A nanobody against a DUF4258 domain-containing protein

The surface this nanobody covers on its target, a DUF4258 domain-containing protein from Cyanophyceae, is built mostly from helices and loops, with a small contribution from a strand. It mixes aliphatic and aromatic side chains with charged ones.

The target sequence is: MRVETQFLTPTEIGRELEKLTSKKMSGMQVNRILQEIKLQRKVANVWEPTILGRGLSIILPYTGKNNYSGFQVKWSTDVIGLIKYHIESDA

The starting nanobody sequence is: EVQLVESGGGLVQPGRSLTLSCAASGFTIKNNILGWYRQAPGKQRELVAAIGYEVAFYADSVKGRFTISRDNAKNSIYLQMNSLRPEDTALYYCAGQDRNSDKDQYWGQGTQVTVSS

Co-folded model of the target and the binder:
Amino acid sequence: MRVETQFLTPTEIGRELEKLTSKKMSGMQVNRILQEIKLQRKVANVWEPTILGRGLSIILPYTGKNNYSGFQVKWSTDVIGLIKYHIESDA
Amino acid sequence: EVQLVESGGGLVQPGRSLTLSCAASGFTIKNNILGWYRQAPGKQRELVAAIGYEVAFYADSVKGRFTISRDNAKNSIYLQMNSLRPEDTALYYCAGQDRNSDKDQYWGQGTQVTVSS
Repeated sequence: MRVETQFLTPTEIGRELEKLTSKKMSGMQVNRILQEIKLQRKVANVWEPTILGRGLSIILPYTGKNNYSGFQVKWSTDVIGLIKYHIESDA
Repeated sequence: EVQLVESGGGLVQPGRSLTLSCAASGFTIKNNILGWYRQAPGKQRELVAAIGYEVAFYADSVKGRFTISRDNAKNSIYLQMNSLRPEDTALYYCAGQDRNSDKDQYWGQGTQVTVSS
């Protein structure tokens, strides 16, 4: 059986973390942790991966409702272990 | 103060192996994320591999060939590079973060890896 690397939104990562830790984890909390471990930073109210974070993420364009365009940052599932360890180490 | 010093680069034939080392001083690597980046001439610097806590990450182009590791007692990380290809030719940099610092990352000066017949 092969396991392929996936890229997930912060909300999806939170759901995976909830499965692993039995603790509720919102996408907002995931984003805050990603900032604390310096995989991203907030610039003008927008999340922007750092250079290390760009190695663990992809940025996808999208067009939303009302012809809004934007970008979605998705993160390698490999960051789940980093976030989990960070939460458990700082507890 | 903070230093990252790479070593182990060189000229090797395709299919051979090299081990790169990065010794850190001025901060403790144990609870920080460190990684290896590479830059080929005329190309952007790209992440090759990174390690944080118990988890290692790899660029798709090196998965299965390269292994990153950490030795907390020596405050060092390593990159074992197997089955080297000419496309792996680059200046390899060690980079790390200190989660208590205002800087995003610290960088070494790099070690050259050249894979050629």

Every structure here, and every gain, loss or tie, is a computational estimate rather than a measurement. Residues are numbered sequentially along each chain, not by an antibody scheme. Each round mutates the best design so far, called the baseline. The first baseline is the starting nanobody, which cannot be placed on the target with confidence.

Round 1 makes E54M in the binder's CDR2, and predicted affinity declines from the baseline. A carboxylate gives way to a flexible, nonpolar side chain, but neither design has a reliable pose, so contacts cannot explain the result.

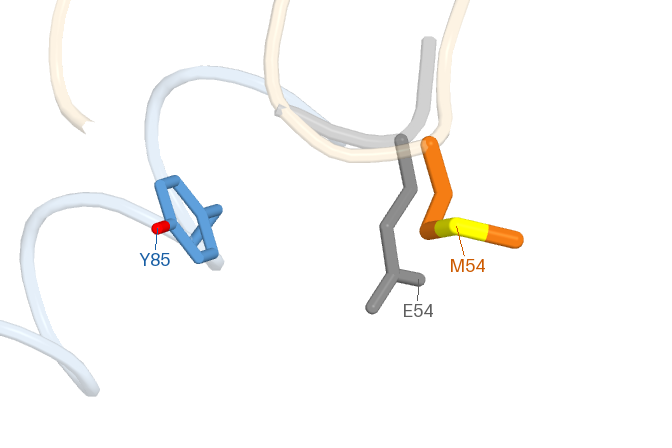
E54M is shown near target Y85, with the old side chain in gray, the new one in orange and target residues in blue. Dashes in these pictures mark polar contacts in a single prediction; some don't hold up in repeat predictions, and the text doesn't count them.

Round 2 makes F57Y in CDR2, and the prediction, in a word, is worse. The mutation adds only a hydroxyl to the ring. With the binder's placement still uncertain, there is no telling what that group meets.

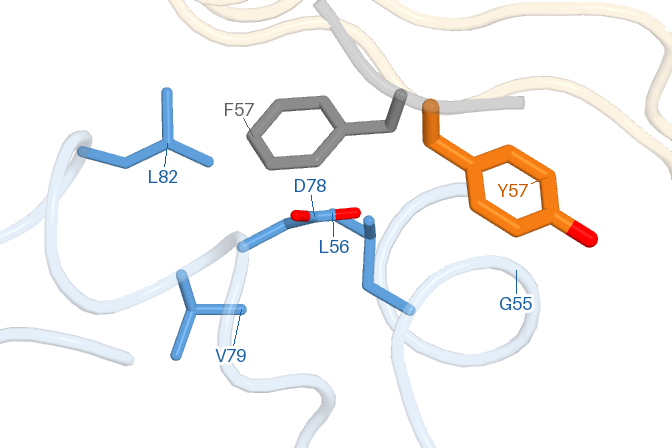
F57Y is shown with target G55, L56, D78, V79 and L82.

Round 3 makes Q97V in CDR3, and one would expect this variant to bind far more tightly than the baseline. The complex now has a well-defined pose, with binder V97 against target K38 and L52. A compact, nonpolar valine plausibly suits a leucine and the hydrocarbon stem of a lysine better than a longer, polar glutamine does. Q97V is carried forward.

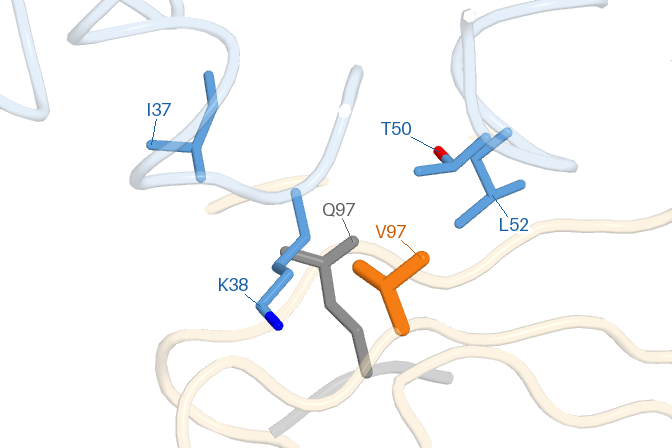
Q97V is shown with target I37, K38, T50 and L52.

Round 4 assesses D104W in CDR3, and the modelled binder falls far short of the baseline. Binder D104 rests against target K38 and forms salt bridges with both K38 and R41. Tryptophan removes the negative charge and adds considerable bulk, either of which could explain why the variant has no dependable pose.

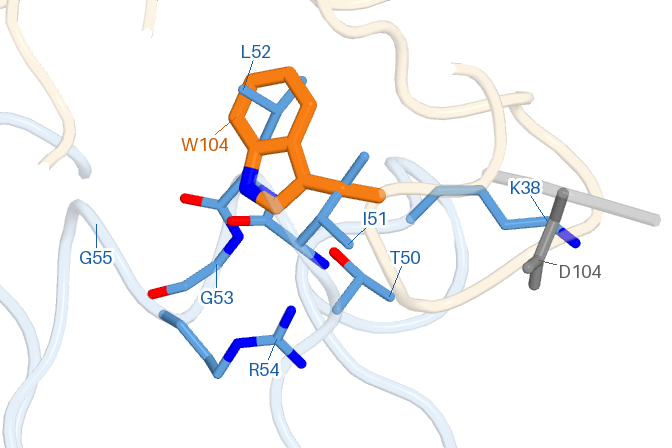
D104W, laid onto the earlier design's pose, is shown with target K38 and T50 through G55.

Round 5 pairs Y53L in CDR2 with Q105V in CDR3, producing much weaker predicted binding. Binder Y53 lies against target L82, Y85 and H86 and hydrogen-bonds to H86. Binder Q105 meets target T50 and I51 and hydrogen-bonds to the I51 backbone. Neither new side chain can make such bonds, and the pose becomes uncertain, but their separate costs are unknown.

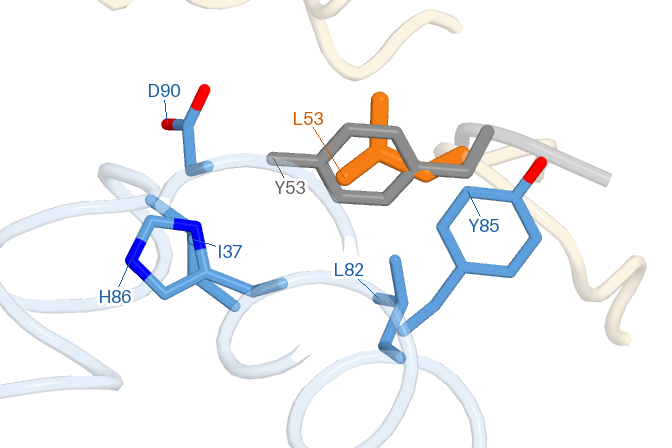
Y53L, laid onto the earlier design's pose, is shown with target I37, L82, Y85 and H86.

Round 6 combines F57I in CDR2 with D98E in CDR3, and computed affinity drops steeply. In the baseline, binder F57 sits against target L56, D78 and L82, while binder D98 only grazes target K38. Both mutations preserve the general chemistry, yet the variant cannot be placed reliably. Shape may matter at either site.

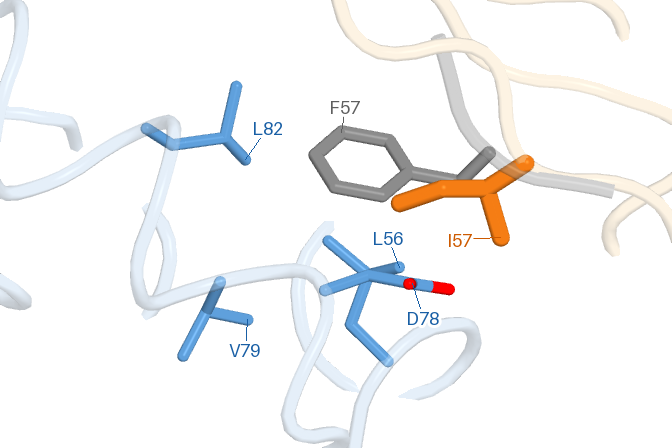
F57I is shown with target L56, D78, V79 and L82.

Round 7 makes D104A, and the one-word summary of the prediction is worse. Alanine gives up the salt bridges to target K38 and R41 and keeps no consistent contact. Since both a small and a large uncharged replacement lose ground, the aspartate's charge probably matters.

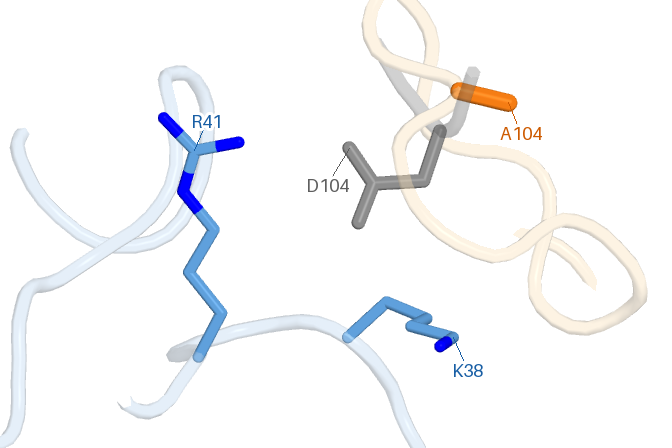
D104A is shown with target K38 and R41.

Round 8 makes V97L and Q105L in CDR3, and the variant is expected to bind far more weakly than the baseline. Its pose is unresolved. Leucine may crowd the spot that valine occupies against target K38 and L52, and at binder position 105 it cannot replace the side-chain hydrogen bond to target I51. Either could be responsible.

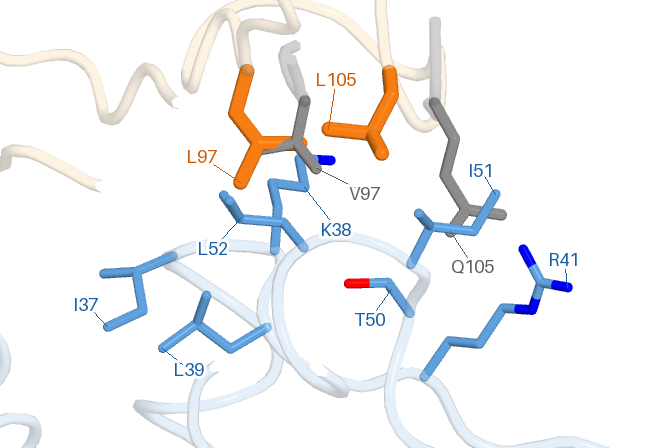
V97L and Q105L are shown with target K38, T50, I51, L52 and nearby residues.

Round 9 tests G35M in CDR1 with Q105W, and the binder is predicted to underperform the baseline by a wide margin. Binder G35 only brushes target L52, and methionine demands room that glycine never needed. Tryptophan, meanwhile, replaces the glutamine bonded to the target I51 backbone. No trustworthy pose emerges, so crowding is only a possible explanation.

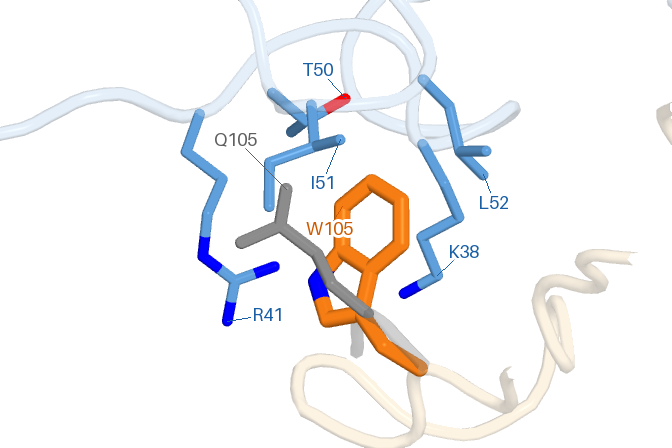
Q105W is shown with target K38, R41, T50, I51 and L52.

Round 10 joins L34M in CDR1 to Y53Q, giving much weaker computed binding. Binder L34 has only a marginal contact with target L52, whereas Y53Q removes a ring from target L82, Y85 and H86. The lost ring is the more obvious suspect, but the variant has no settled pose and neither mutation is isolated.

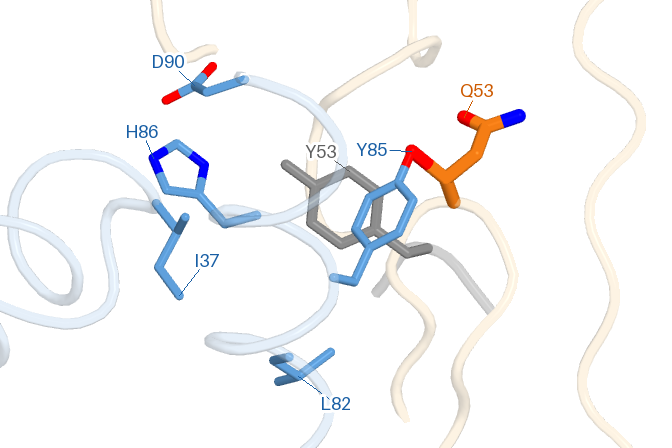
Y53Q is shown with target I37, L82, Y85 and H86.

Round 11 makes F57V in CDR2 and Y106H in CDR3, and predicted affinity improves on the baseline. Valine keeps the phenylalanine's partners, target L56, D78 and L82, while histidine skims target I51 as tyrosine did. Elsewhere, binder I33 shifts from target I37 to K38, binder V55 gains contact with target Y85, and binder K63 forms a salt bridge with target D78. Binder S101 loses a backbone hydrogen bond to target K38. The interface seems to settle differently, though neither mutation can take the credit alone. Both are carried forward.

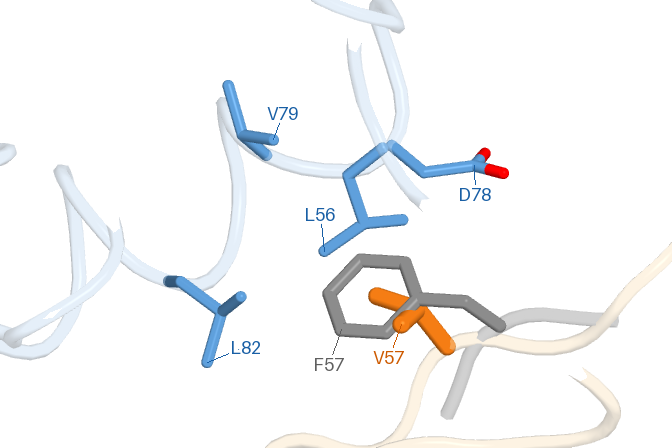
F57V is shown with target L56, D78, V79 and L82.

Round 12 makes the adjacent CDR2 mutations G52Y and Y53H, and the prediction, in a word, is better. Beforehand, binder G52 hardly reaches target L82, while binder Y53 contacts target I37, Y85 and H86 and hydrogen-bonds to H86. Afterwards, Y52 takes over those Y53 interactions and H53 lies against target Y85. Two rings may cover this helical patch better than one, even though binder V55 loses target G81 and the salt bridge from binder K63 disappears. Both mutations join the baseline.

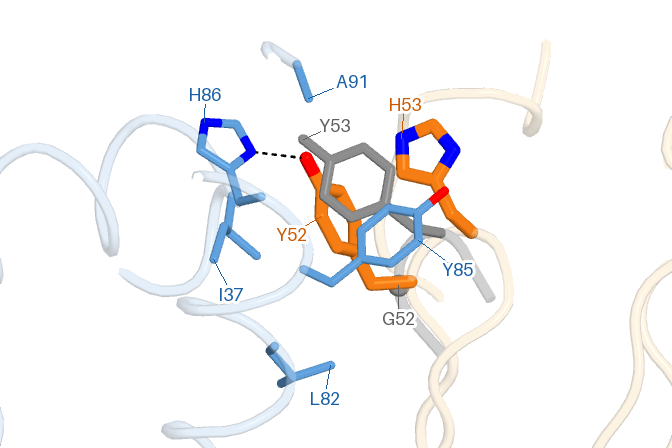
G52Y and Y53H are shown with target I37, L82, Y85 and H86.

Round 13 makes V57M and H106I, and one would expect weaker binding than the baseline's. Methionine retains target L56, D78 and L82, and binder position 106 remains at the fringe of target I51. However, binder Q105 loses its contact with target T50 and its hydrogen bond to the I51 backbone, and binder Y37 loses its packing against I51. These losses may outweigh new contacts from binder Y52 to target L82 and from binder D104 to target R41.

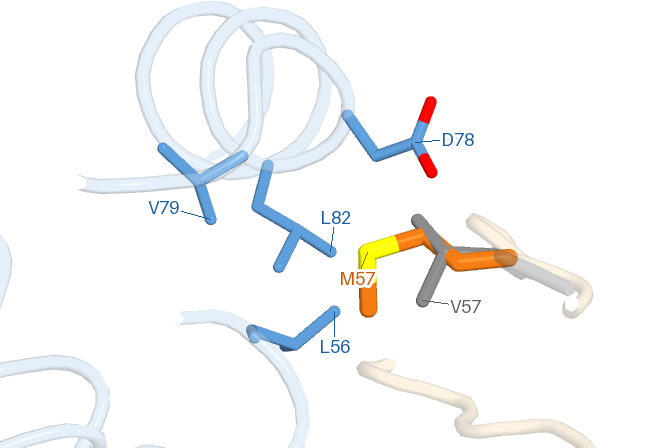
V57M is shown with target L56, D78, V79 and L82.

Round 14 assesses I33V in CDR1 with V97W, and the modelled binder performs far below the baseline. Binder position 33 keeps target L39 and L52 but trades K38 for I37. Tryptophan keeps the valine's contacts with target K38 and T50 but loses L52, and binder A95 leaves target I51. Binder Y37 gains target L52, and binder D102 gains a backbone hydrogen bond to target R41, evidently without compensating. The large ring may disrupt a close fit, although I33V could contribute.

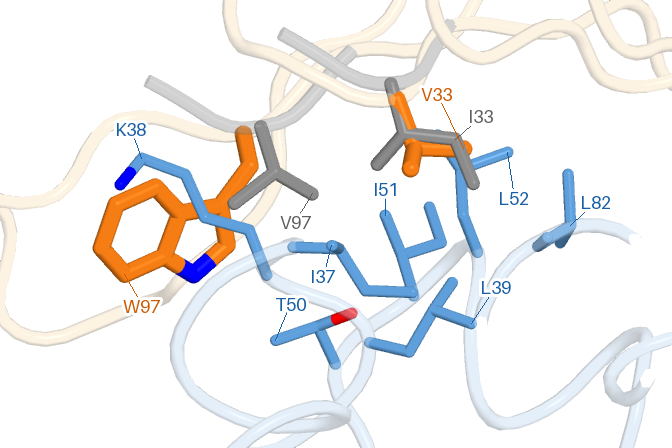
I33V and V97W are shown with target I37, K38, L39, T50, I51 and L52.

Round 15 makes E54F in CDR2 and G96S in CDR3, leaving predicted binding essentially unaltered. Binder position 54 leans on target Y85 as either glutamate or phenylalanine, and position 96 stays at the edge of target I51 and L52. The unchanged contacts fit the neutral result, and neither mutation is kept.

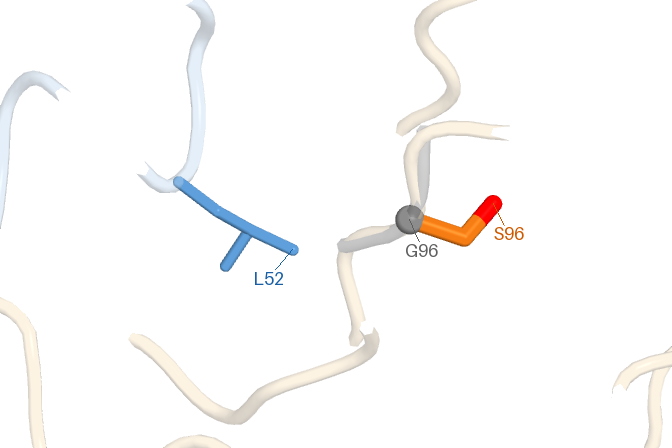
G96S is shown with target L52.

Round 16 combines I33F in CDR1 with Y58F in CDR2, and computed affinity falls sharply. Binder position 33 keeps target L39 and L52 but exchanges K38 for L82, while position 58 scarcely meets target D78 before or after. A rigid ring may fit poorly where isoleucine sat, but a cost from the missing tyrosine hydroxyl cannot be excluded.

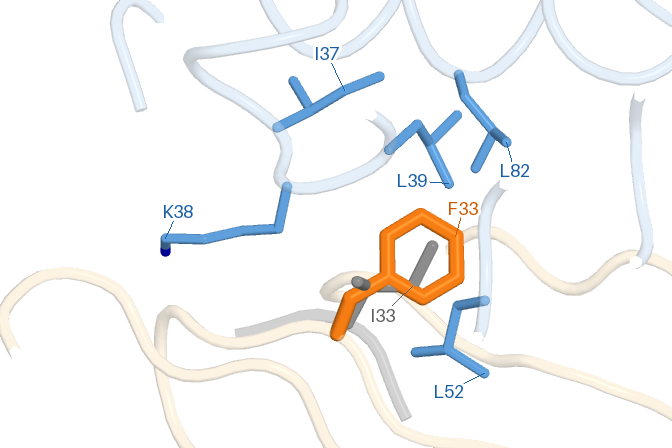
I33F is shown with target I37, K38, L39, L52 and L82.

Round 17 makes G96A, and the variant is expected to bind about as tightly as the baseline. Alanine, like glycine, makes only glancing contact with target I51 and L52. Neighbouring binder A95 loses its contact with I51 at no evident cost. The baseline stays as it is.

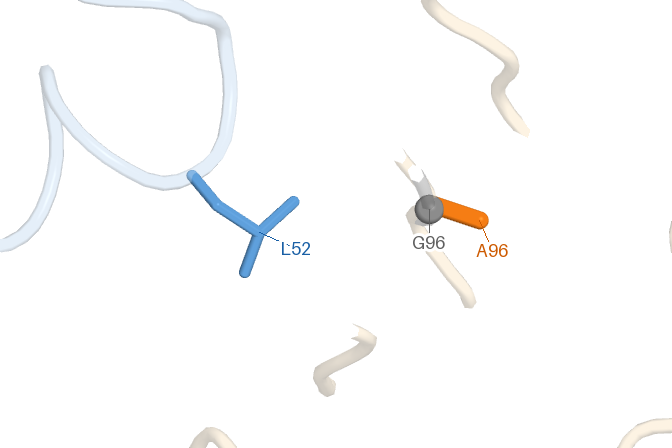
G96A is shown with target L52.

Round 18 tests L34F in CDR1, and the binder is predicted to perform like the baseline. Both residues have minimal contact with target L52, which suggests that the larger side chain adds little to the interface. It is not kept.

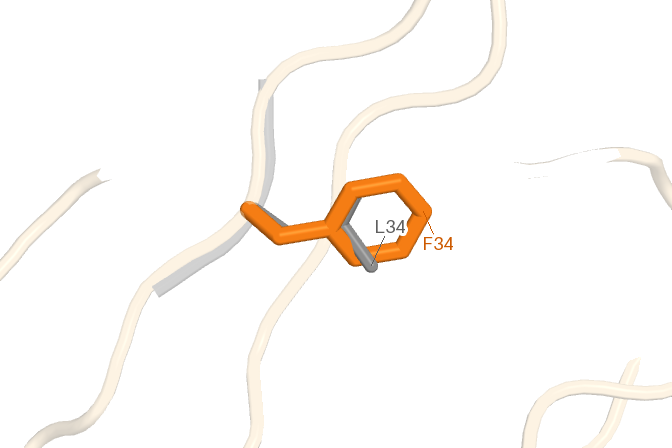
L34F is shown with no target residue close enough to be drawn.

The best design overall is the one from round 12, carrying G52Y, Y53H, F57V, Q97V and Y106H. It ranks far above the start and has a confidently predicted interface.

Its sequence is: EVQLVESGGGLVQPGRSLTLSCAASGFTIKNNILGWYRQAPGKQRELVAAIYHEVAVYADSVKGRFTISRDNAKNSIYLQMNSLRPEDTALYYCAGVDRNSDKDQHWGQGTQVTVSS

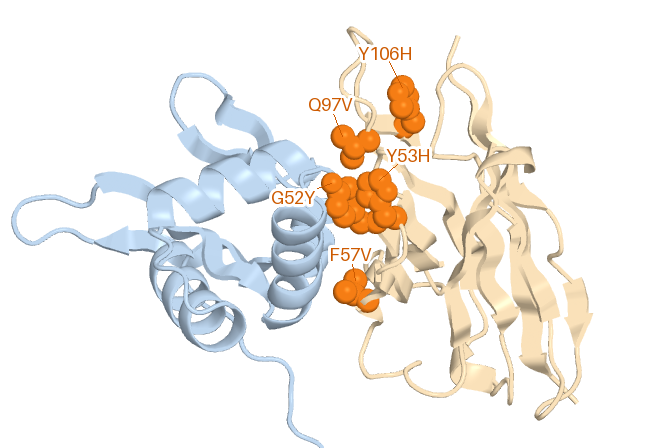
The whole final complex is shown with the target in pale blue, the binder in pale orange and the side chains that differ from the start as orange spheres.

Against this target, the predictions favor compact, branched, nonpolar side chains around target K38 and L52. Valine at binder position 97 has the clearest support, since it brings a large gain on its own, and isoleucine at 33 shares those contacts. On the helical patch around target Y85 and H86, they favor binder Y52 and H53 as a pair, with binder V55 and V57 covering target L82 and V57 also reaching L56 and D78. The framework takes part too: binder Y37, L47 and W107 together cover target I51, G55 and L56.

The favored polar contacts are an aspartate at binder position 104, paired with target R41, and a glutamine at 105, hydrogen-bonded to the target I51 backbone, although the evidence for Q105 comes only from paired mutations. Binder N32 and D60 add hydrogen bonds to target K38 and T5, respectively, but are never varied. Positions 34, 54 and 96 accept some substitutions without predicted benefit.

The predictions argue against removing the charge at binder position 104. With less certainty, because the mutations come in pairs, they also disfavor enlarging 33 or 97, putting a hydrophobic residue at 105, and leaving both 52 and 53 without an aromatic ring.